# Minibinder substitutions against a Talaromyces RNase III domain-containing protein

The target is an RNase III domain-containing protein from Talaromyces.

Target sequence: MEAKVAACQRIIQYSVTDMRLILEALNMSGQGLFFQGQWMKLPKNTRLAVYGDSAAAHYMCRRWVEMPLTKEQWTGIRKHVLGNSILGRTGIRMGLNYCLNLNPGTTEVSHDMMATSVEAILGAVHLDGGDQALASVMTALGLTSDLLVPLHSGP

Starting binder sequence: SEKKRRKLIKQMKKMGDEAIAGMKPDATEEQLRNAVENALQKASSDAIEEMGMSAEDVAEIYEAMMAIYDDYLRRRFQ

Nothing here was measured experimentally: all structures and binding effects are computational predictions.

## Along the binder's second helix

In the binder's Glu37→Gln/Glu49→Tyr variant, the bond with the target is predicted to be far weaker than in the starting design, the first incumbent. Both positions lie in helix 2. Glu37 forms a salt bridge with target Lys4, hydrogen-bonds to the backbone of target Met1 and packs against both, while Glu49 only grazes target Trp39 and Lys41. The variant has no reliable pose. Glutamine cannot form the salt bridge, a plausible cost, but either substitution could be responsible.

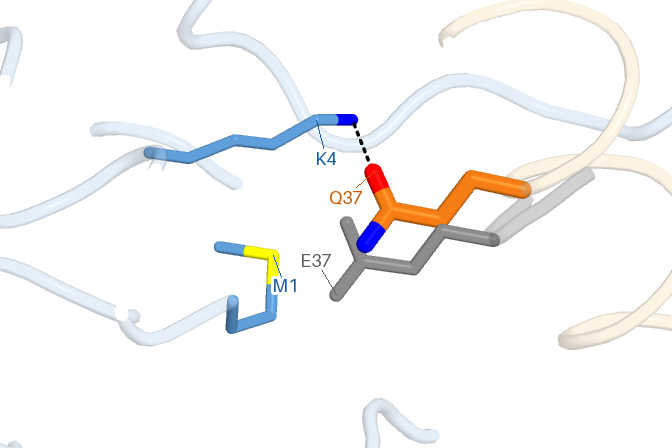
Glu37→Gln beside target Met1 and Lys4, with the old side chain gray, the new one orange and target residues blue. These views use one predicted model apiece and draw its polar contacts as dashes; a bond that most other predictions lack is treated as absent in the text.

Owing to Ile48→Gln, also in helix 2, the modelled complex weakens sharply. The isoleucine rests against target Phe34 and Trp39, and with glutamine the binder cannot be placed with confidence. A polar amide is probably a poor substitute for hydrocarbon against these aromatic rings.

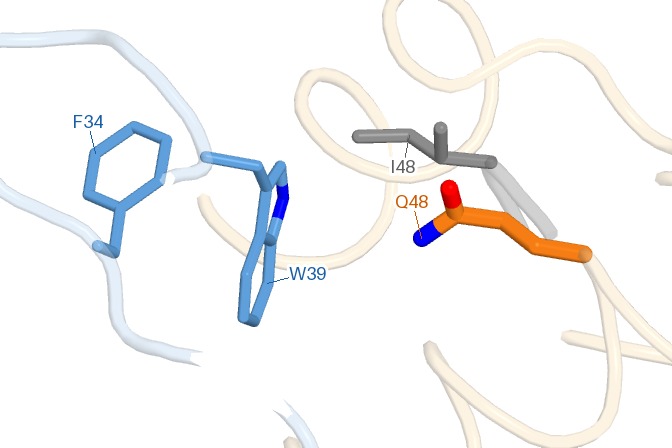
Ile48→Gln with target Phe34 and Trp39.

Adding Glu37→Ala/Glu63→Ala to the binder should, by prediction, make binding much weaker. No dependable pose emerges. Alanine has neither the charge nor the reach for Glu37's bonds, whereas Glu63, in helix 3, merely brushes target Gly37. That makes position 37 the likelier cause, though the pair does not prove it.

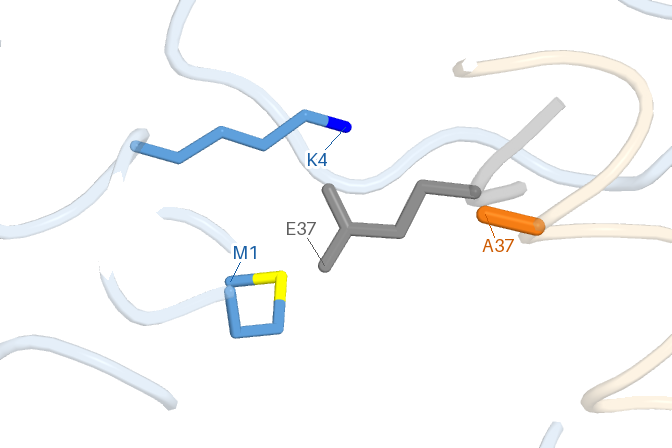
Glu37→Ala with target Met1 and Lys4.

Honestly, the Asn38→His mutant looks like a big step backward in the prediction. This helix 2 asparagine hydrogen-bonds to target Lys4 and to the backbone of target Leu102, against which it also packs. With histidine the pose is uncertain, perhaps because the larger ring does not fit so close to the target's main chain.

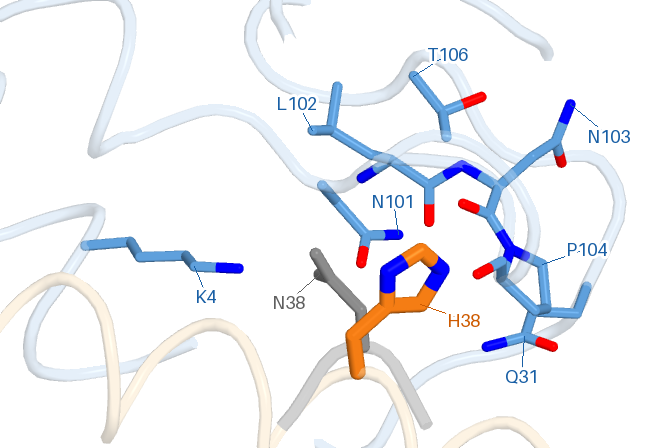
Asn38→His amid target Lys4, Gln31, Asn101, Leu102, Asn103, Pro104 and Thr106.

In the Glu37→Ile variant, the computed bond with the target is far weaker than in the incumbent. There is no trustworthy pose, and this time position 37 has changed alone. Isoleucine offers packing surface but no side-chain hydrogen bond or charge, which suggests that the carboxylate is what target Met1 and Lys4 need.

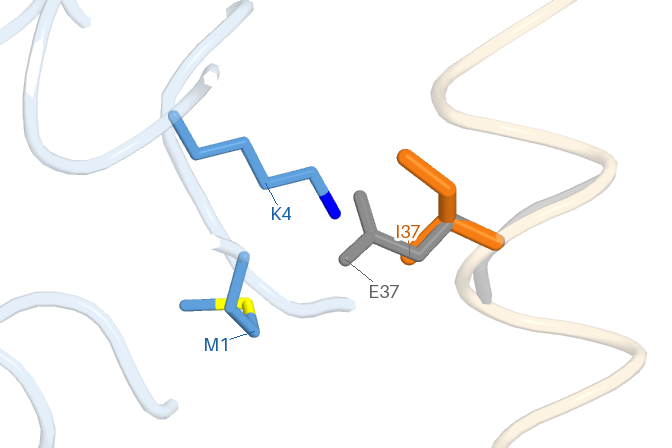
Glu37→Ile laid onto the earlier design's pose, with target Met1 and Lys4.

Owing to Ile48→Leu, the complex is predicted to weaken, though less than with glutamine. Again the binder has no secure placement. Leucine is as large and about as hydrophobic as isoleucine but branches farther from the backbone, so the fit against target Phe34 and Trp39 seems to depend on shape as well.

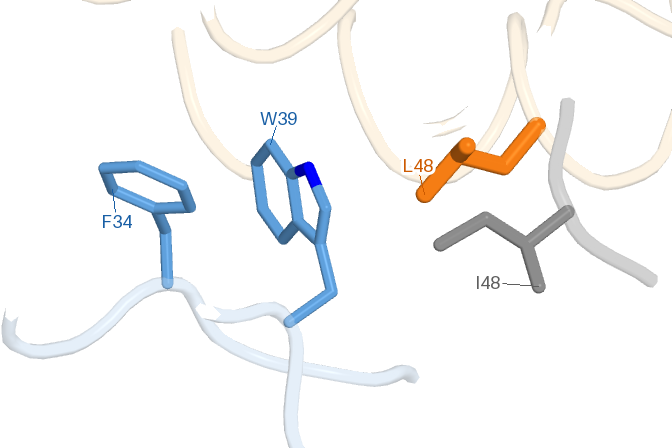
Ile48→Leu with target Phe34 and Trp39.

Adding Asn38→Ser/Ser44→Ala to helix 2 is expected to make binding tighter. Ser38 keeps the hydrogen bond to the target's Leu102 backbone, while giving up the packing there and the bond to target Lys4. Position 44 shifts its packing from target Phe34 to Trp39. Elsewhere, binder Gln41 gains a hydrogen bond to target Asn101, binder Gln31 loses its hold on target Tyr98, and binder Asn34 stops packing against target Lys4.

A compact serine may let the helix settle differently, and alanine suits both a helix and an aromatic neighbor. Their contributions cannot be separated, and both pass into the new incumbent.

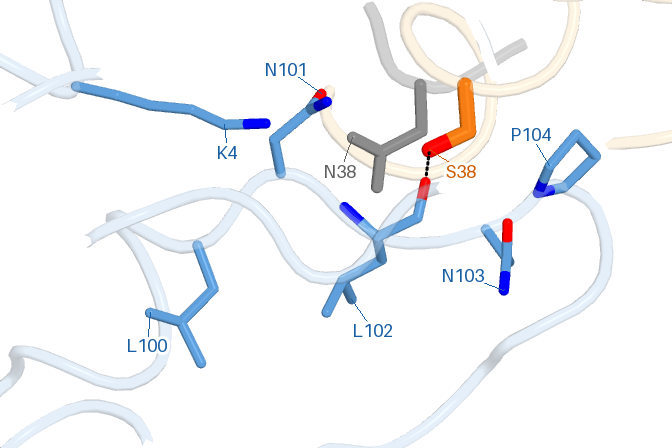
Asn38→Ser with target Lys4, Leu100, Asn101, Leu102, Asn103 and Pro104.

## The loop before helix 2 and the polar contacts

Honestly, the Thr28→Leu mutant looks like an improvement in predicted binding. Old and new side chains alike make only glancing contact with target Tyr98 from this binder loop, so local contacts do not explain the gain. Farther away, binder Ser45 acquires a hydrogen bond to the backbone of target Gly32, which may reflect a small shift in seating. Leu28 joins the incumbent.

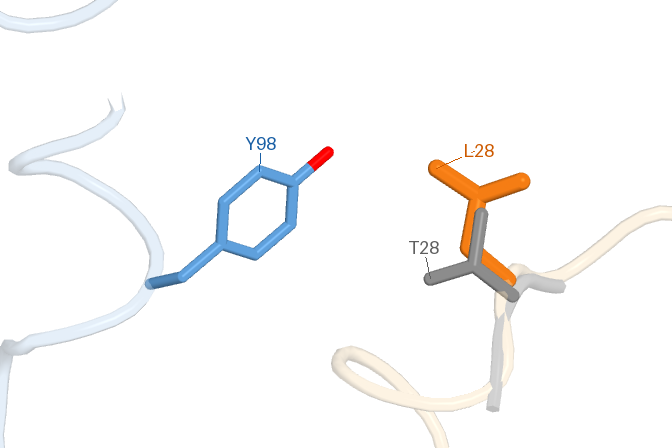
Thr28→Leu with target Tyr98.

In the Gln41→Asn variant, the bond with the target is modelled as weaker than in the incumbent. Gln41, midway along helix 2, packs against target Leu33 and hydrogen-bonds to target Asn101. Asparagine keeps the hydrogen bond but loses the packing, and binder Ser45 lets go of target Gly32. With one methylene fewer, the amide may reach its partner only at some cost to neighboring contacts.

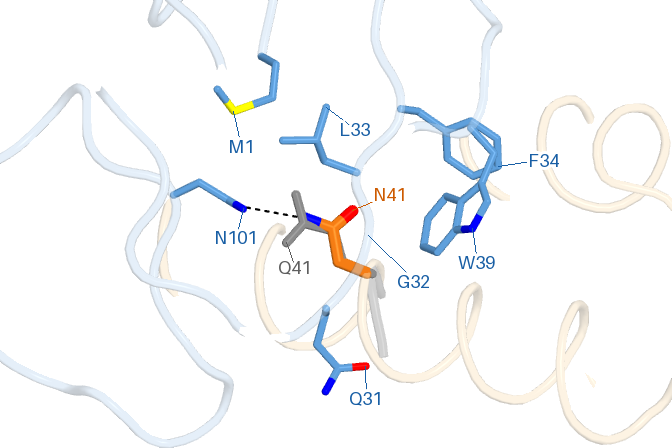
Gln41→Asn amid target Met1, Gln31, Gly32, Leu33, Phe34, Trp39 and Asn101.

Owing to Leu28→Trp/Glu37→Arg, the computed complex weakens greatly. No convincing pose remains. Tryptophan adds bulk where leucine scarcely meets target Tyr98, and arginine puts a positive charge where glutamate paired with target Lys4. Repulsion would fit the earlier results at position 37, although the tryptophan may contribute too.

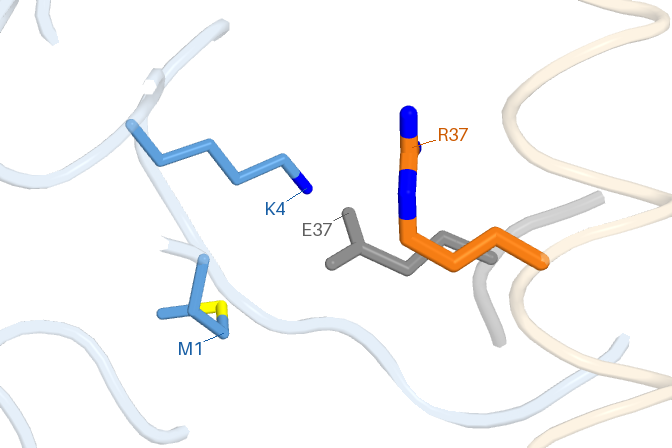
Glu37→Arg with target Met1 and Lys4.

## Helix 3 and the target's Phe34

Adding Tyr62→His/Glu63→Ala to helix 3 is predicted to make binding much weaker. Tyr62 packs against target Phe34, Glu63 hardly reaches target Gly37, and the variant's placement is unresolved. The smaller, more polar histidine may cover the phenyl ring poorly. However, Glu63→Ala has now appeared in two poorly faring pairs and never alone, so it cannot be assumed harmless.

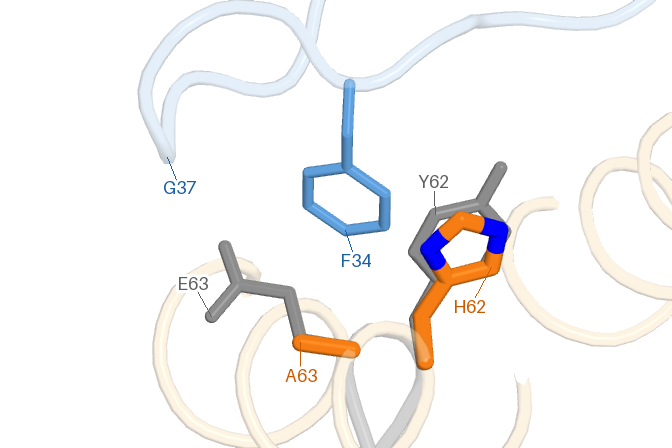
Tyr62→His/Glu63→Ala laid onto the earlier design's pose, with target Phe34 and Gly37.

Honestly, the Ala59→Leu mutant looks like a step forward in the model. The helix 3 alanine touches target Phe34, and leucine keeps that contact while extending to target Gly37. Glycine has no side chain, so it plausibly leaves room for a larger hydrophobic neighbor. The gain comes even though binder Lys24 loses its salt bridge with target Glu108 and binder Gln41 no longer packs against target Leu33. Leu59 is carried forward.

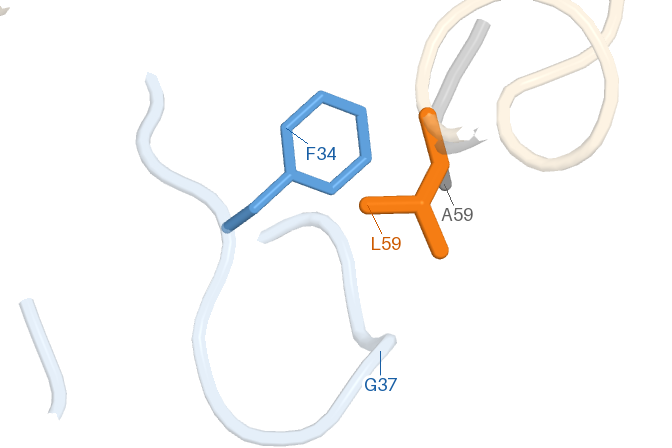
Ala59→Leu with target Phe34 and Gly37.

## From one end of helix 2 to the other

In the Lys42→Met/Ile48→Leu variant, the predicted bond with the target is far weaker than in the incumbent. Met42 packs against target Gln31 and Pro104 as lysine did, and Leu48 still meets target Trp39. The binder even recovers the Lys24 salt bridge and Gln41's packing, though its Ser45 loses the bond to target Gly32. These contacts hardly explain so large a drop. Leu48 was unfavorable alone in an earlier design, so removing the lysine's charge cannot be singled out.

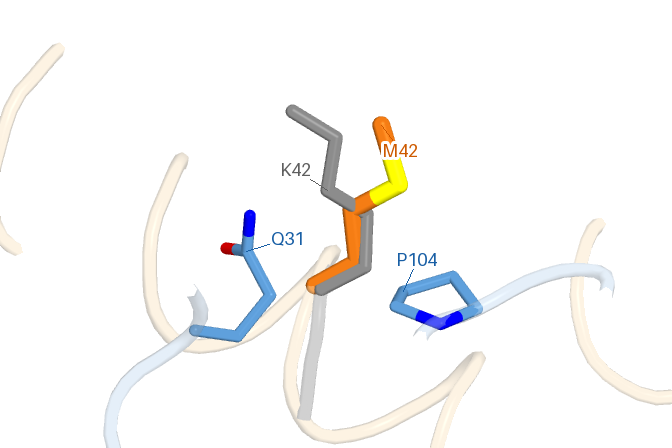
Lys42→Met with target Gln31 and Pro104.

Owing to Glu30→Ile, the complex is predicted to strengthen. Near the start of helix 2, both side chains pack against target Tyr98, but isoleucine presents a wholly nonpolar surface, probably a better match for the ring than a carboxylate. Binder Lys24 also regains its salt bridge with target Glu108, and binder Asn34 packs against target Lys4 again. This variant becomes the incumbent.

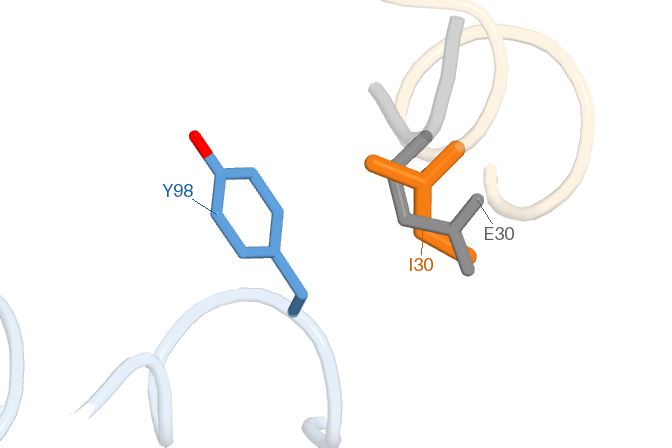
Glu30→Ile with target Tyr98.

Adding Glu49→Phe to the binder should make modelled binding much weaker. Although marginal in the starting design, Glu49 forms a salt bridge with target Lys41 in the incumbent. Phenylalanine gives that up for a mere brush with target Trp39, and binder Ser45 loses its hydrogen bonds to target Gln31 and the Gly32 backbone. An aromatic ring apparently earns little here, so the tyrosine in the first trial may have carried a cost of its own.

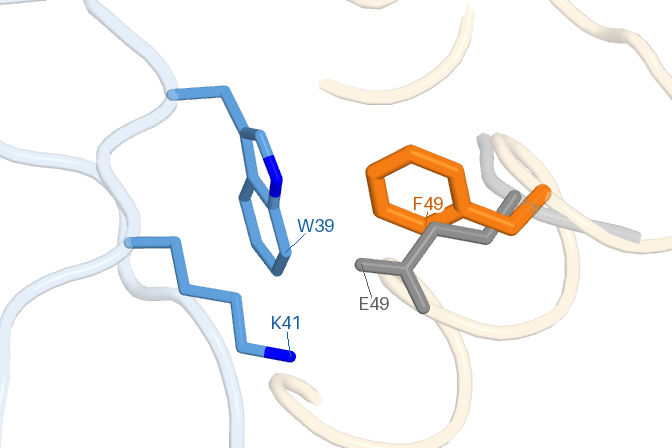
Glu49→Phe with target Trp39 and Lys41.

Honestly, the Gln41→Thr mutant looks like a step backward in computed binding. Threonine trades the hydrogen bond to target Asn101 for packing against target Trp39. Meanwhile binder Ala44 loses contact with that tryptophan, and binder Ser45 again releases target Gly32. As with asparagine, a shorter side chain seems unable to support the arrangement that glutamine allows.

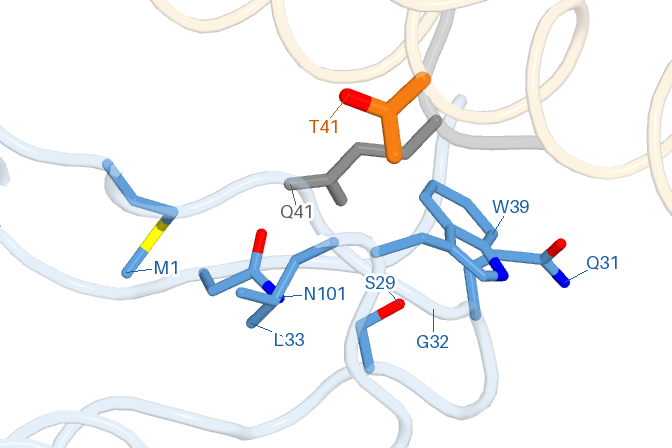
Gln41→Thr amid target Met1, Ser29, Gln31, Gly32, Leu33, Trp39 and Asn101.

In the Asn34→Lys/Gln41→Thr variant, the bond with the target is expected to be far weaker than in the incumbent. Asn34, in helix 2, packs against target Lys4 and hydrogen-bonds to the backbone of target Tyr98, while Gln41 bonds to target Asn101. The double variant has no credible pose. Threonine alone costs less, so lysine probably adds to the damage, perhaps by disrupting the backbone bond and bringing a like charge near Lys4.

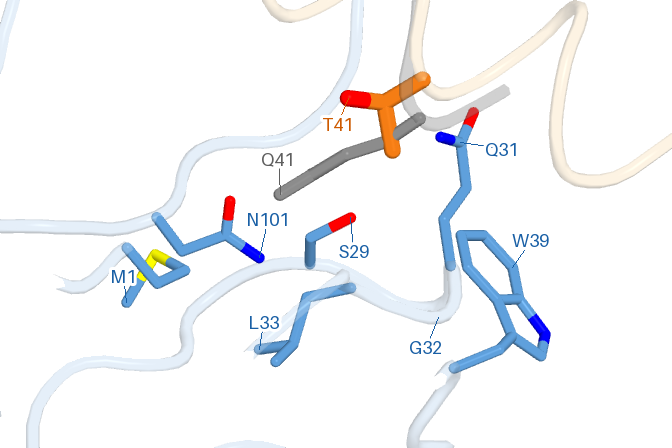
Gln41→Thr amid target Met1, Ser29, Gln31, Gly32, Leu33, Trp39 and Asn101.

## What the target asks of a binder

The best design carries Thr28→Leu/Glu30→Ile/Asn38→Ser/Ser44→Ala/Ala59→Leu. Its interface is modelled with confidence, and it is predicted to bind far better than the starting design.

Final binder sequence: SEKKRRKLIKQMKKMGDEAIAGMKPDALEIQLRNAVESALQKAASDAIEEMGMSAEDVLEIYEAMMAIYDDYLRRRFQ

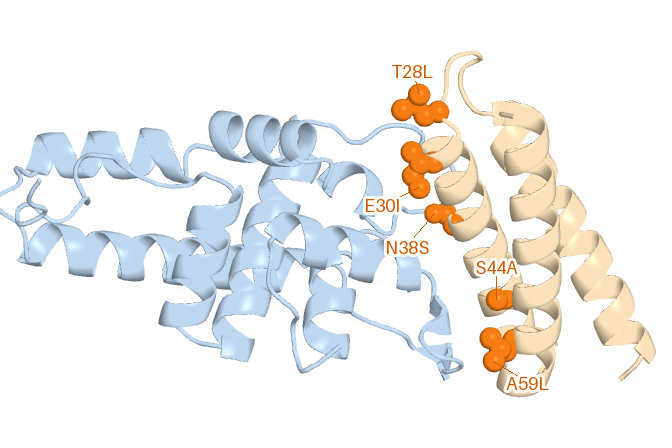
The whole final complex, with the target pale blue, the binder pale orange and side chains that differ from the start as orange spheres.

The predictions favor nonpolar cover for the target's aromatic residues. Binder Ile30 lies against Tyr98; binder Ala44 and Ile48 against Trp39; and binder Val58, Leu59 and Tyr62 against Phe34. Shape matters, since isoleucine is preferred to leucine at 48, while 59 has room for more than alanine. Leucine is also favored at binder position 28, for no clear reason.

Among polar contacts, the predictions favor glutamates at binder positions 37 and 49, facing target Lys4 and Lys41. They also favor binder Asn34 and a small Ser38 bonding to the target backbone at Tyr98 and Leu102, and a full-length Gln41 reaching target Asn101, although the evidence for Asn34 and Ser38 comes from paired substitutions. Binder Ser45 is never substituted, but its bond to target Gly32 appears with one gain and vanishes in several losses.

The changes to avoid, on these predictions, are removing either glutamate's charge, placing histidine at 38, shortening Gln41 and replacing Ile48 with glutamine or leucine. Lysine at 34, methionine at 42, histidine at 62, alanine at 63 and tryptophan at 28 are suspect, but each was tried only alongside another substitution.